Review of an antibody Fv designed against a FeoA-like protein

The target was a ferrous iron transporter FeoA-like domain-containing protein from Bacillota: MKASEMREGQRAIIQHIEMSKTDKKRLFYLGIYEGGVLTMLQKAPMKDPILYFAQGNQLILRKKDAQNIQVEVI

The starting Fv, with its heavy chain (HC) and light chain (LC) each numbered sequentially, was: VH: QVQLQESGPGLVKPSETLSLTCTVSGFSISDYLVHWVRQAPGKGLEWLGVIFPKGITSYNTPFTSRLTISVDTSKNQFSLKLSSVTAADTAVYYCARADDTYLDHWGQGTLVTVSS VL: EIVLTQSPDFQSVTPKEKVTITCRASQSVSDELHWYQQKPDQSPKLLIKHATTLESGIPSRFSGSGSGTDFTLTINSLEAEDAATYYCQQSFELSWTFGQGTKLEIK

Here is the predicted structure of the unmutated complex.
């Protein structure tokens, strides 16, 4: 499934990130990488942006970015 | 007709808690996020934090120990509390509505002076 | 944290001229860069969202460009009412940050 499809409180393992090399490197420093754990916390009321937790940090992604992250819910 | 309005005491003594309210109208607080931003006199804008609908907050790092943002959906109100204030906390405080990640409507701001 | 550095800090400009303001991010913010205008004693006003998208009701003489680390706000033909302080803001990474501001004055 896509990270954009996660429900509140779901934890998942990141399987694949379909983004540019630069964007992948930036996400890596934020704690988002293939094999890492991603937790969906809440969506904004208009469903964009989405609040996540990874590697001890809160971060937000827009739906357009989260849909490029493939995950497998644990 | 989207409107945000900050209110609270204009003068706060050092070491006390600054407490502000943002009252909103012309939109449903269930449809948008509200952020807090401040501006010290003659200085730039400083993001303080945001609250999500179920009460999860995100605060700017220097404020994590002193800042509390909350929402009362029955009153269409957001609240900000900043504890242990000093003169460095003297600023105009804004609440602002976010559509997604940009702030499309701002309140008029309220000046808070921290002075003995 | 992401630091946004605007240039210039201050510019005195002649009406009808083209004005360019830059914002440089310390790290890539993709297209998550927004521009605000603040006139004296007023609240900030959104001009440009997501680097290039003009906000509804903003005059077409304003435009934005750039992505990643280097961004530009352009005023194609300056009007007297455009005298203000301009801020960039990134939303790629929490905590959100603003640039230090660029003040434009009329010559």
């Amino acid at each position: 499934m896509k990270a954009s499809e996660m429900r509140e409180g779901q934890r998942a393992i990141i399987q694949h990130i379909e983004m540019s090399k630069t964007d992948k490197k930036r996400l890596f420093y934020l704690g988002i990488y293939e094999g890492g754990v991603l937790t969906m916390l809440q969506k904004a009321p208009m469903k964009d942006p989405i609040l996540y937790f990874a590697q001890g940090n809160q971060l937000i992604l827009r739906k357009k970015d989260a849909q490029n992250i493939q995950v497998e819910v644990i | 007709q989207v409107q945000l309005q900050e209110s609270g005491p204009g003068l706060v003594k050092p070491s006390e808690t600054l407490s502000l309210t943002c009252t909103v109208s012309g939109f449903s607080i269930s449809d948008y996020l509200v952020h807090w931003v401040r501006q010290a006199p003659g200085k730039g804008l400083e993001w303080l934090g945001v609250i999500f609908p179920k009460g999860i907050t995100s605060y700017n790092t220097p404020f994590t120990s002193r800042l509390t943002i909350s929402v009362d959906t029955s009153k269409n109100q957001f609240s900000l509390k900043l504890s242990s204030v000093t003169a460095a906390d003297t600023a105009v405080y804004y609440c602002a509505r976010a559509d997604d990640t940009y702030l499309d409507h701002w309140g008029q701001g309220t000046l808070v002076t921290v002075s003995s | 944290e992401i630091v946004l550095t605007q240039s210039p800090d201050f510019q005195s400009v002649t009406p009808k001229e083209k004005v360019t303001i830059t914002c440089r991010a310390s790290q890539s913010v993709s297209d998550e860069l927004h521009w605000y205008q603040q006139k004296p004693d007023q609240s900030p006003k959104l001009l440009i969202k997501h680097a290039t998208t003009l906000e509804s009701g903003i005059p077409s003489r304003f435009s934005g460009s750039g992505s990643g680390t280097d961004f530009t706000l352009t005023i194609n033909s300056l009007e007297a009412e455009d005298a203000a302080t301009y801020y960039c803001q990134q939303s790629f990474e929490l905590s959100w940050t603003f640039g230090q501001g660029t003040k434009l004055e009329i010559k």

All structures and effects on binding were computed, so they are presumably reasonable estimates but not measurements.

The first mutant, with aspartate in place of HC Ser58 in CDR-H2, was predicted to bind less strongly than the starting design, the initial reference. The serine had only grazed target Gln58. The mutant could not be placed reliably on the target, so a penalty for adding charge there remained conjecture.

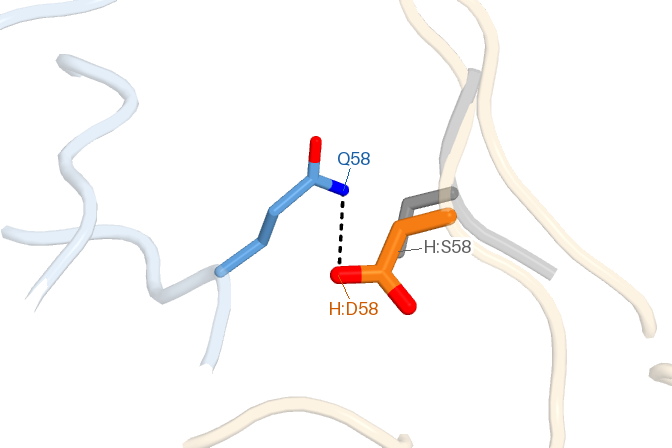
Aspartate (orange) in place of HC Ser58 (gray), with target Gln58 (blue). In every panel, a dashed line is a polar contact in that particular model; the text follows the consensus of the predictions, so the two can differ.

With phenylalanine in place of HC Asp31 in CDR-H1, predicted binding appeared diminished. The aspartate had lightly touched target Pro45 and Met46. These nonpolar neighbours might have suited an aromatic ring, but no dependable bound structure emerged.

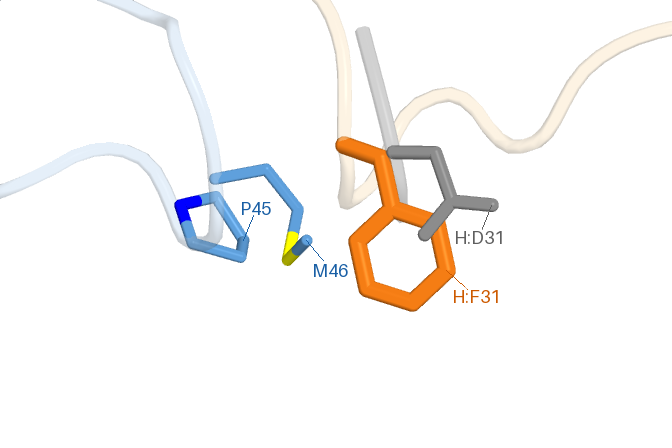
Phenylalanine in place of HC Asp31, with target Pro45 and Met46.

Tyrosine in place of HC Asp31 was predicted to lower affinity. Its position near target Pro45 and Met46 was also uncertain. Together, the two mutants suggested that this site disfavored a bulky ring or benefited from the acid.

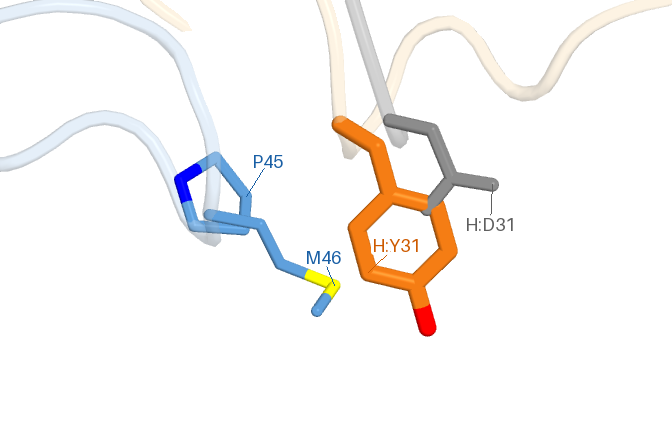
Tyrosine in place of HC Asp31, with target Pro45 and Met46.

The mutant with glutamate in place of HC Asp100 in CDR-H3 was predicted to bind more strongly and became the reference. Both acids lay near the like charge of target Asp48, while elsewhere LC Ser28 gained contact with target Arg26. The longer side chain may have had more freedom to ease the repulsion, although its contacts did not show this.

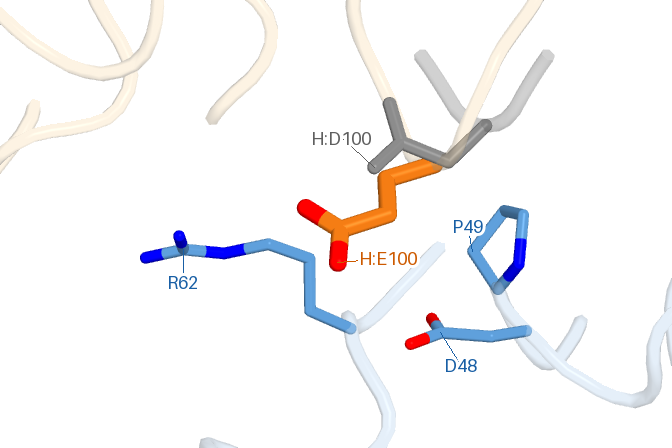
Glutamate in place of HC Asp100, with target Asp48, Pro49 and Arg62.

With leucine in place of LC Trp96 in CDR-L3, modelled binding fell sharply. The tryptophan had only brushed target Ile60, yet the mutant had no well-defined binding mode. So light a contact hardly explained the loss, and the ring may instead have supported the surrounding antibody loops.

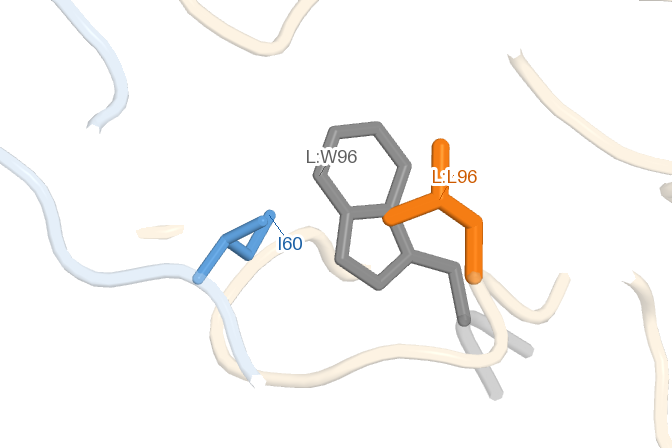
Leucine in place of LC Trp96, with target Ile60.

Glycine in place of HC Glu100 was computed to be affinity-lowering. It removed the charge near target Asp48 and made only marginal contact with that residue and Pro49. HC Phe52 also lost its packing against target Ile60, as did LC Leu94 against target Leu59. A more flexible loop possibly cost more than removing the repulsion gained.

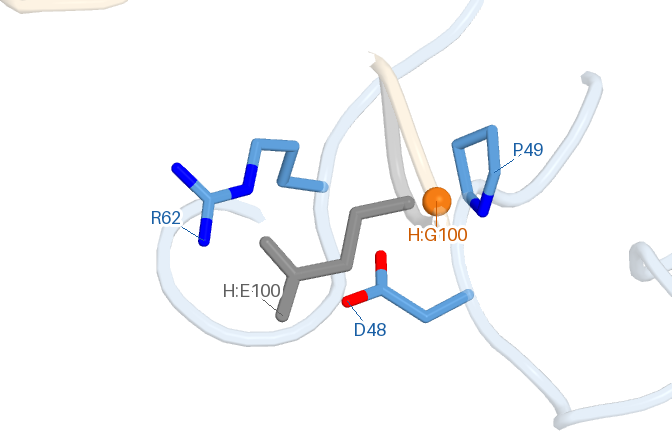
Glycine in place of HC Glu100, with target Asp48, Pro49 and Arg62.

A mutant with isoleucine in place of both HC Thr101 in CDR-H3 and LC Glu93 in CDR-L3 was expected to bind far less strongly than the reference. The threonine had rested against target Pro49 and Arg62, while the glutamate had formed a salt bridge with target Arg26 and touched Leu30. Losing polar groups beside arginines was a plausible cause, but the new contacts were uncertain and neither substitution was tested alone.

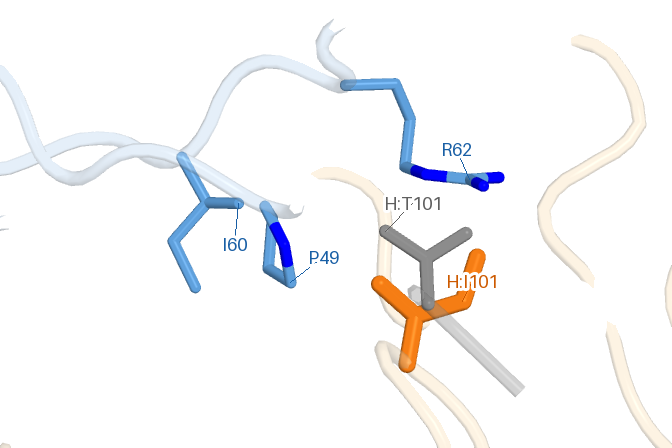
Isoleucine in place of HC Thr101, with target Pro49, Ile60 and Arg62.

With tryptophan in place of HC Phe52 in CDR-H2 and aspartate in place of LC Glu32 in CDR-L1, predicted binding appeared greatly enhanced, and both entered the reference. Tryptophan met the same target residues as phenylalanine, namely Gln42, Lys43, Ala44, Leu51 and Ile60, perhaps covering them more fully with its larger ring. The shorter LC acid stopped packing against target Arg62 but kept that salt bridge and stayed near the like charge of target Asp65.

Elsewhere, HC Ser58 gained a hydrogen bond to target Gln58, while LC Ser28 and LC Leu94 lost contact with target Arg26 and Leu59, respectively. This mutant alone could not show which substitution mattered.

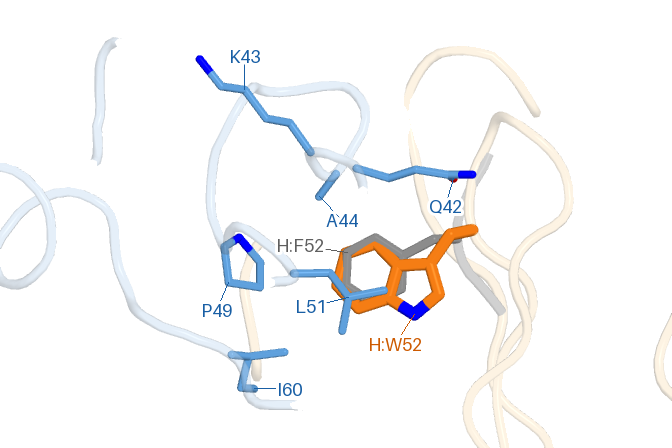
Tryptophan in place of HC Phe52, with target Gln42, Lys43, Ala44, Pro49, Leu51 and Ile60.

Glutamate in place of LC Phe92 in CDR-L3 was predicted to enhance affinity and was carried forward. It preserved the packing against target Arg26 and Leu30 and added a salt bridge to the arginine, which LC Ser30 now also touched. The gain probably came from supplying a complementary charge without giving up contact.

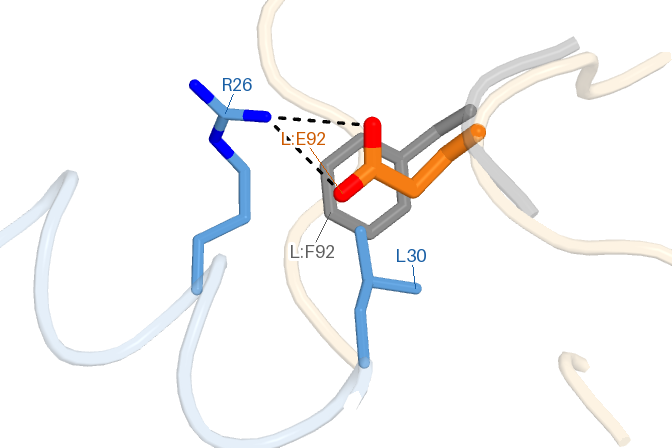
Glutamate in place of LC Phe92, with target Arg26 and Leu30.

The mutant with proline in place of HC Trp52 and aspartate in place of HC Glu100 was modelled as binding far less strongly than the reference. No trustworthy complex was obtained. Proline removed the ring that had covered the patch around target Leu51 and may have distorted the backbone, while aspartate restored the less favored acid near target Asp48. Their effects could not be separated.

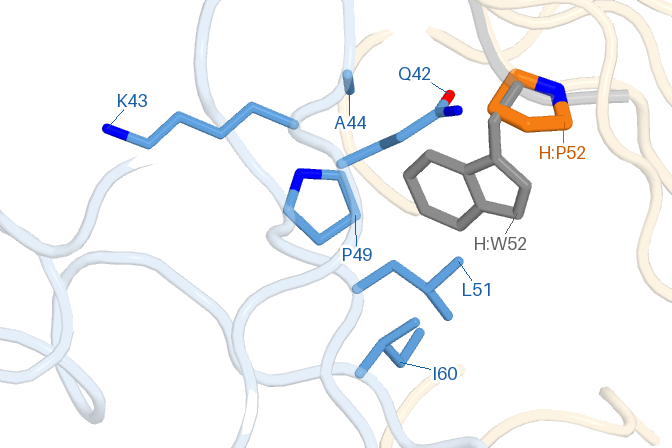
Proline in place of HC Trp52, superimposed on the earlier design's pose, with target Gln42, Lys43, Ala44, Pro49, Leu51 and Ile60.

With phenylalanine in place of HC Trp52 as the only substitution, computed binding appeared greatly diminished. The smaller ring still met target Gln42, Lys43, Ala44 and Leu51, but no longer Ile60. This isolated tryptophan as a major contributor. Phenylalanine had reached target Ile60 in earlier designs, so overall coverage of the patch probably mattered more than that contact alone.

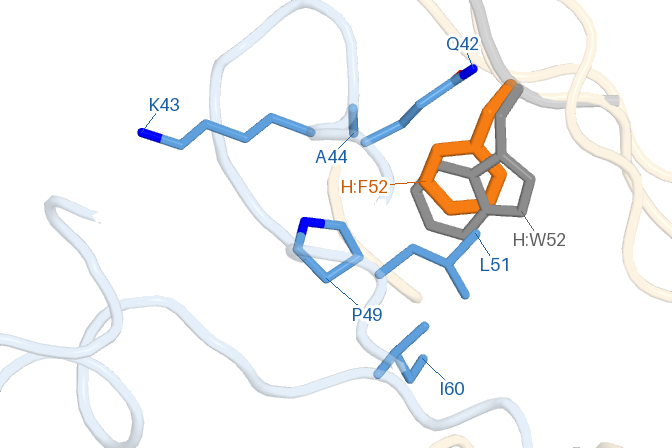
Phenylalanine in place of HC Trp52, with target Gln42, Lys43, Ala44, Pro49, Leu51 and Ile60.

Phenylalanine in place of HC Trp52, combined with leucine in place of LC Glu92, was predicted to lower affinity severely. The mutant's orientation on the target was unresolved, but leucine could not have kept the salt bridge to target Arg26. Since phenylalanine alone had caused a large loss, leucine's share was unknown.

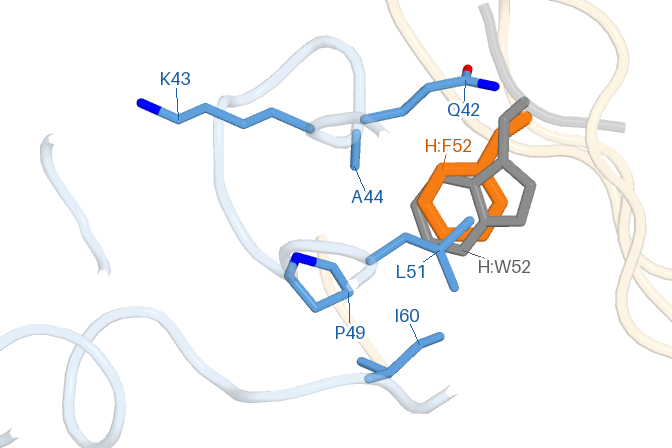
Phenylalanine in place of HC Trp52 in the double mutant, with target Gln42, Lys43, Ala44, Pro49, Leu51 and Ile60.

The mutant with asparagine in place of HC Ile56 in CDR-H2 was expected to bind less strongly than the reference. Isoleucine had lain against target Leu41, Gln42 and Leu51. Asparagine kept contact with the glutamine and hydrogen-bonded to it, but this apparently did not make up for the lost hydrophobic packing against the leucines.

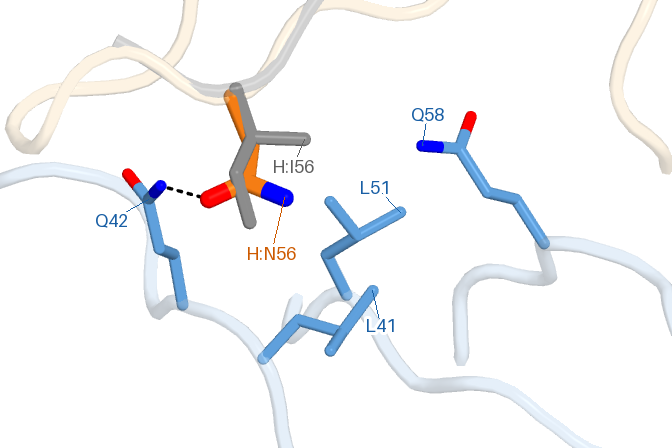
Asparagine in place of HC Ile56, with target Leu41, Gln42, Leu51 and Gln58.

With arginine in place of HC Thr57 in CDR-H2, predicted binding appeared essentially unaffected, and the reference was kept. Both residues hydrogen-bonded to target Gln58 through the backbone, which probably explained why the side chain mattered little.

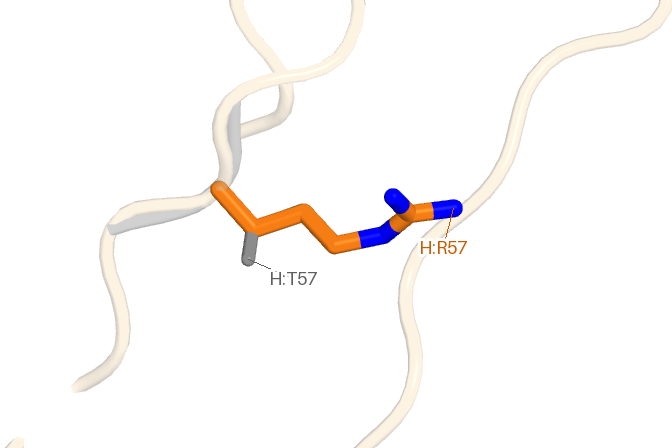
Arginine in place of HC Thr57, with no target residue near enough to be drawn.

Arginine in place of LC Glu92 was computed to lower affinity. It still touched target Arg26, but now with a like charge, and it lost contact with target Leu30. LC Ser30 also left target Arg26, and LC Asp31 switched its salt bridge from target Arg62 to Lys64. New salt bridges from LC Arg92 to target Asp65 and from LC Glu93 to target Arg26 apparently did not compensate.

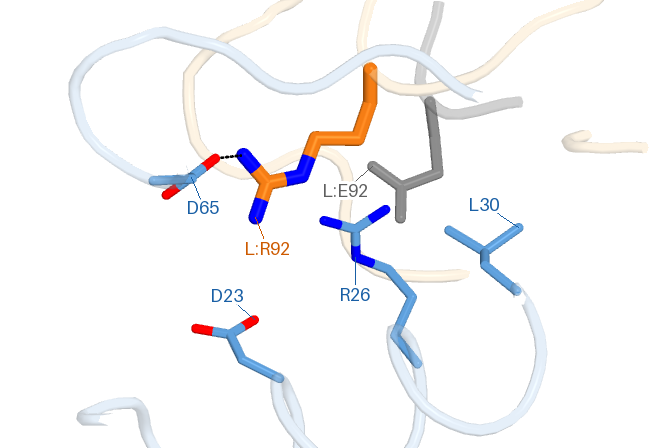
Arginine in place of LC Glu92, with target Asp23, Arg26, Leu30 and Asp65.

The mutant with asparagine in place of LC Gln27 in CDR-L1 was predicted to bind about as strongly as the reference and was not retained. Asparagine settled against target Tyr29, which glutamine had only skimmed, but LC Glu92 lost contact with target Leu30. The changes may have offset each other.

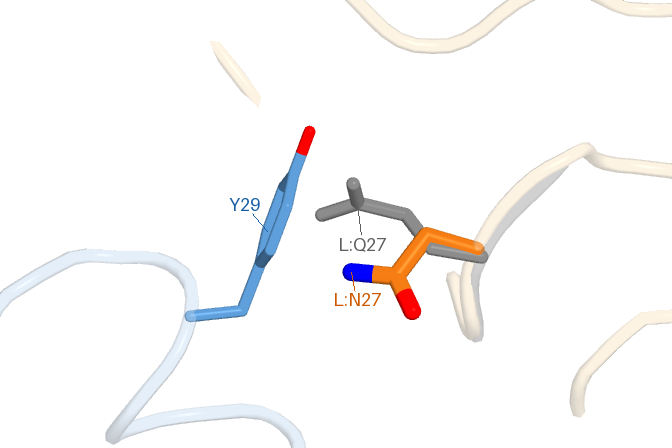
Asparagine in place of LC Gln27, with target Tyr29.

With tryptophan in place of LC Gln27, modelled binding appeared largely unchanged, and the reference again stood. The new ring, LC Ile2 and LC Glu93 all gained packing against target Tyr29, while LC Glu92 again lost target Leu30. Extra contact with this tyrosine seemed to bring no net benefit.

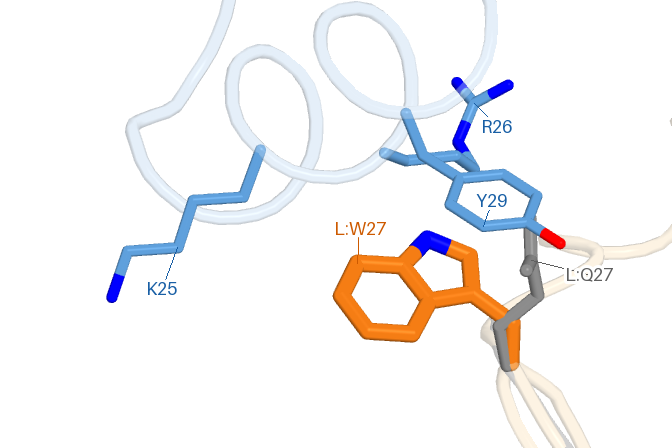
Tryptophan in place of LC Gln27, with target Lys25, Arg26 and Tyr29.

The best design overall carried tryptophan in place of HC Phe52, glutamate in place of HC Asp100, aspartate in place of LC Glu32 and glutamate in place of LC Phe92. It was predicted to bind far more strongly than the starting design, with a confidently modelled interface.

Its sequence was: VH: QVQLQESGPGLVKPSETLSLTCTVSGFSISDYLVHWVRQAPGKGLEWLGVIWPKGITSYNTPFTSRLTISVDTSKNQFSLKLSSVTAADTAVYYCARADETYLDHWGQGTLVTVSS VL: EIVLTQSPDFQSVTPKEKVTITCRASQSVSDDLHWYQQKPDQSPKLLIKHATTLESGIPSRFSGSGSGTDFTLTINSLEAEDAATYYCQQSEELSWTFGQGTKLEIK

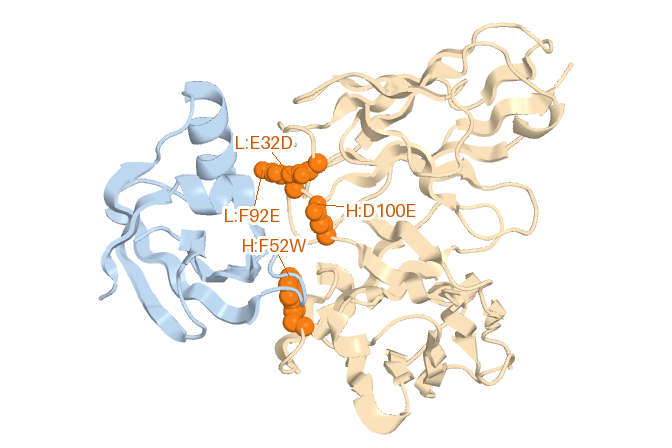
The whole final complex, with the target in pale blue, the Fv in pale orange and the side chains that differ from the start as orange spheres.

The predictions favored, most clearly, a large aromatic side chain at HC 52, where tryptophan covered target Gln42, Lys43, Ala44, Leu51 and Ile60. Beside it they favored a hydrophobic side chain at HC 56, against target Leu41 and Leu51. Tryptophan was much preferred to leucine at LC 96, and glutamate to aspartate or glycine at HC 100, although the direct contacts explained neither preference. The target's arginines were met by acids. Glutamate at LC 92 was favored against target Arg26, and LC Asp31 and LC Asp32 paired with target Arg62, though their individual value was untested.

The predictions argued against shrinking either tryptophan, and against aromatics at HC 31, asparagine at HC 56, aspartate at HC 58, a positive charge at LC 92, and isoleucine at HC 101 and LC 93 together. HC 57 and LC 27 tolerated the substitutions tried but offered no predicted gain.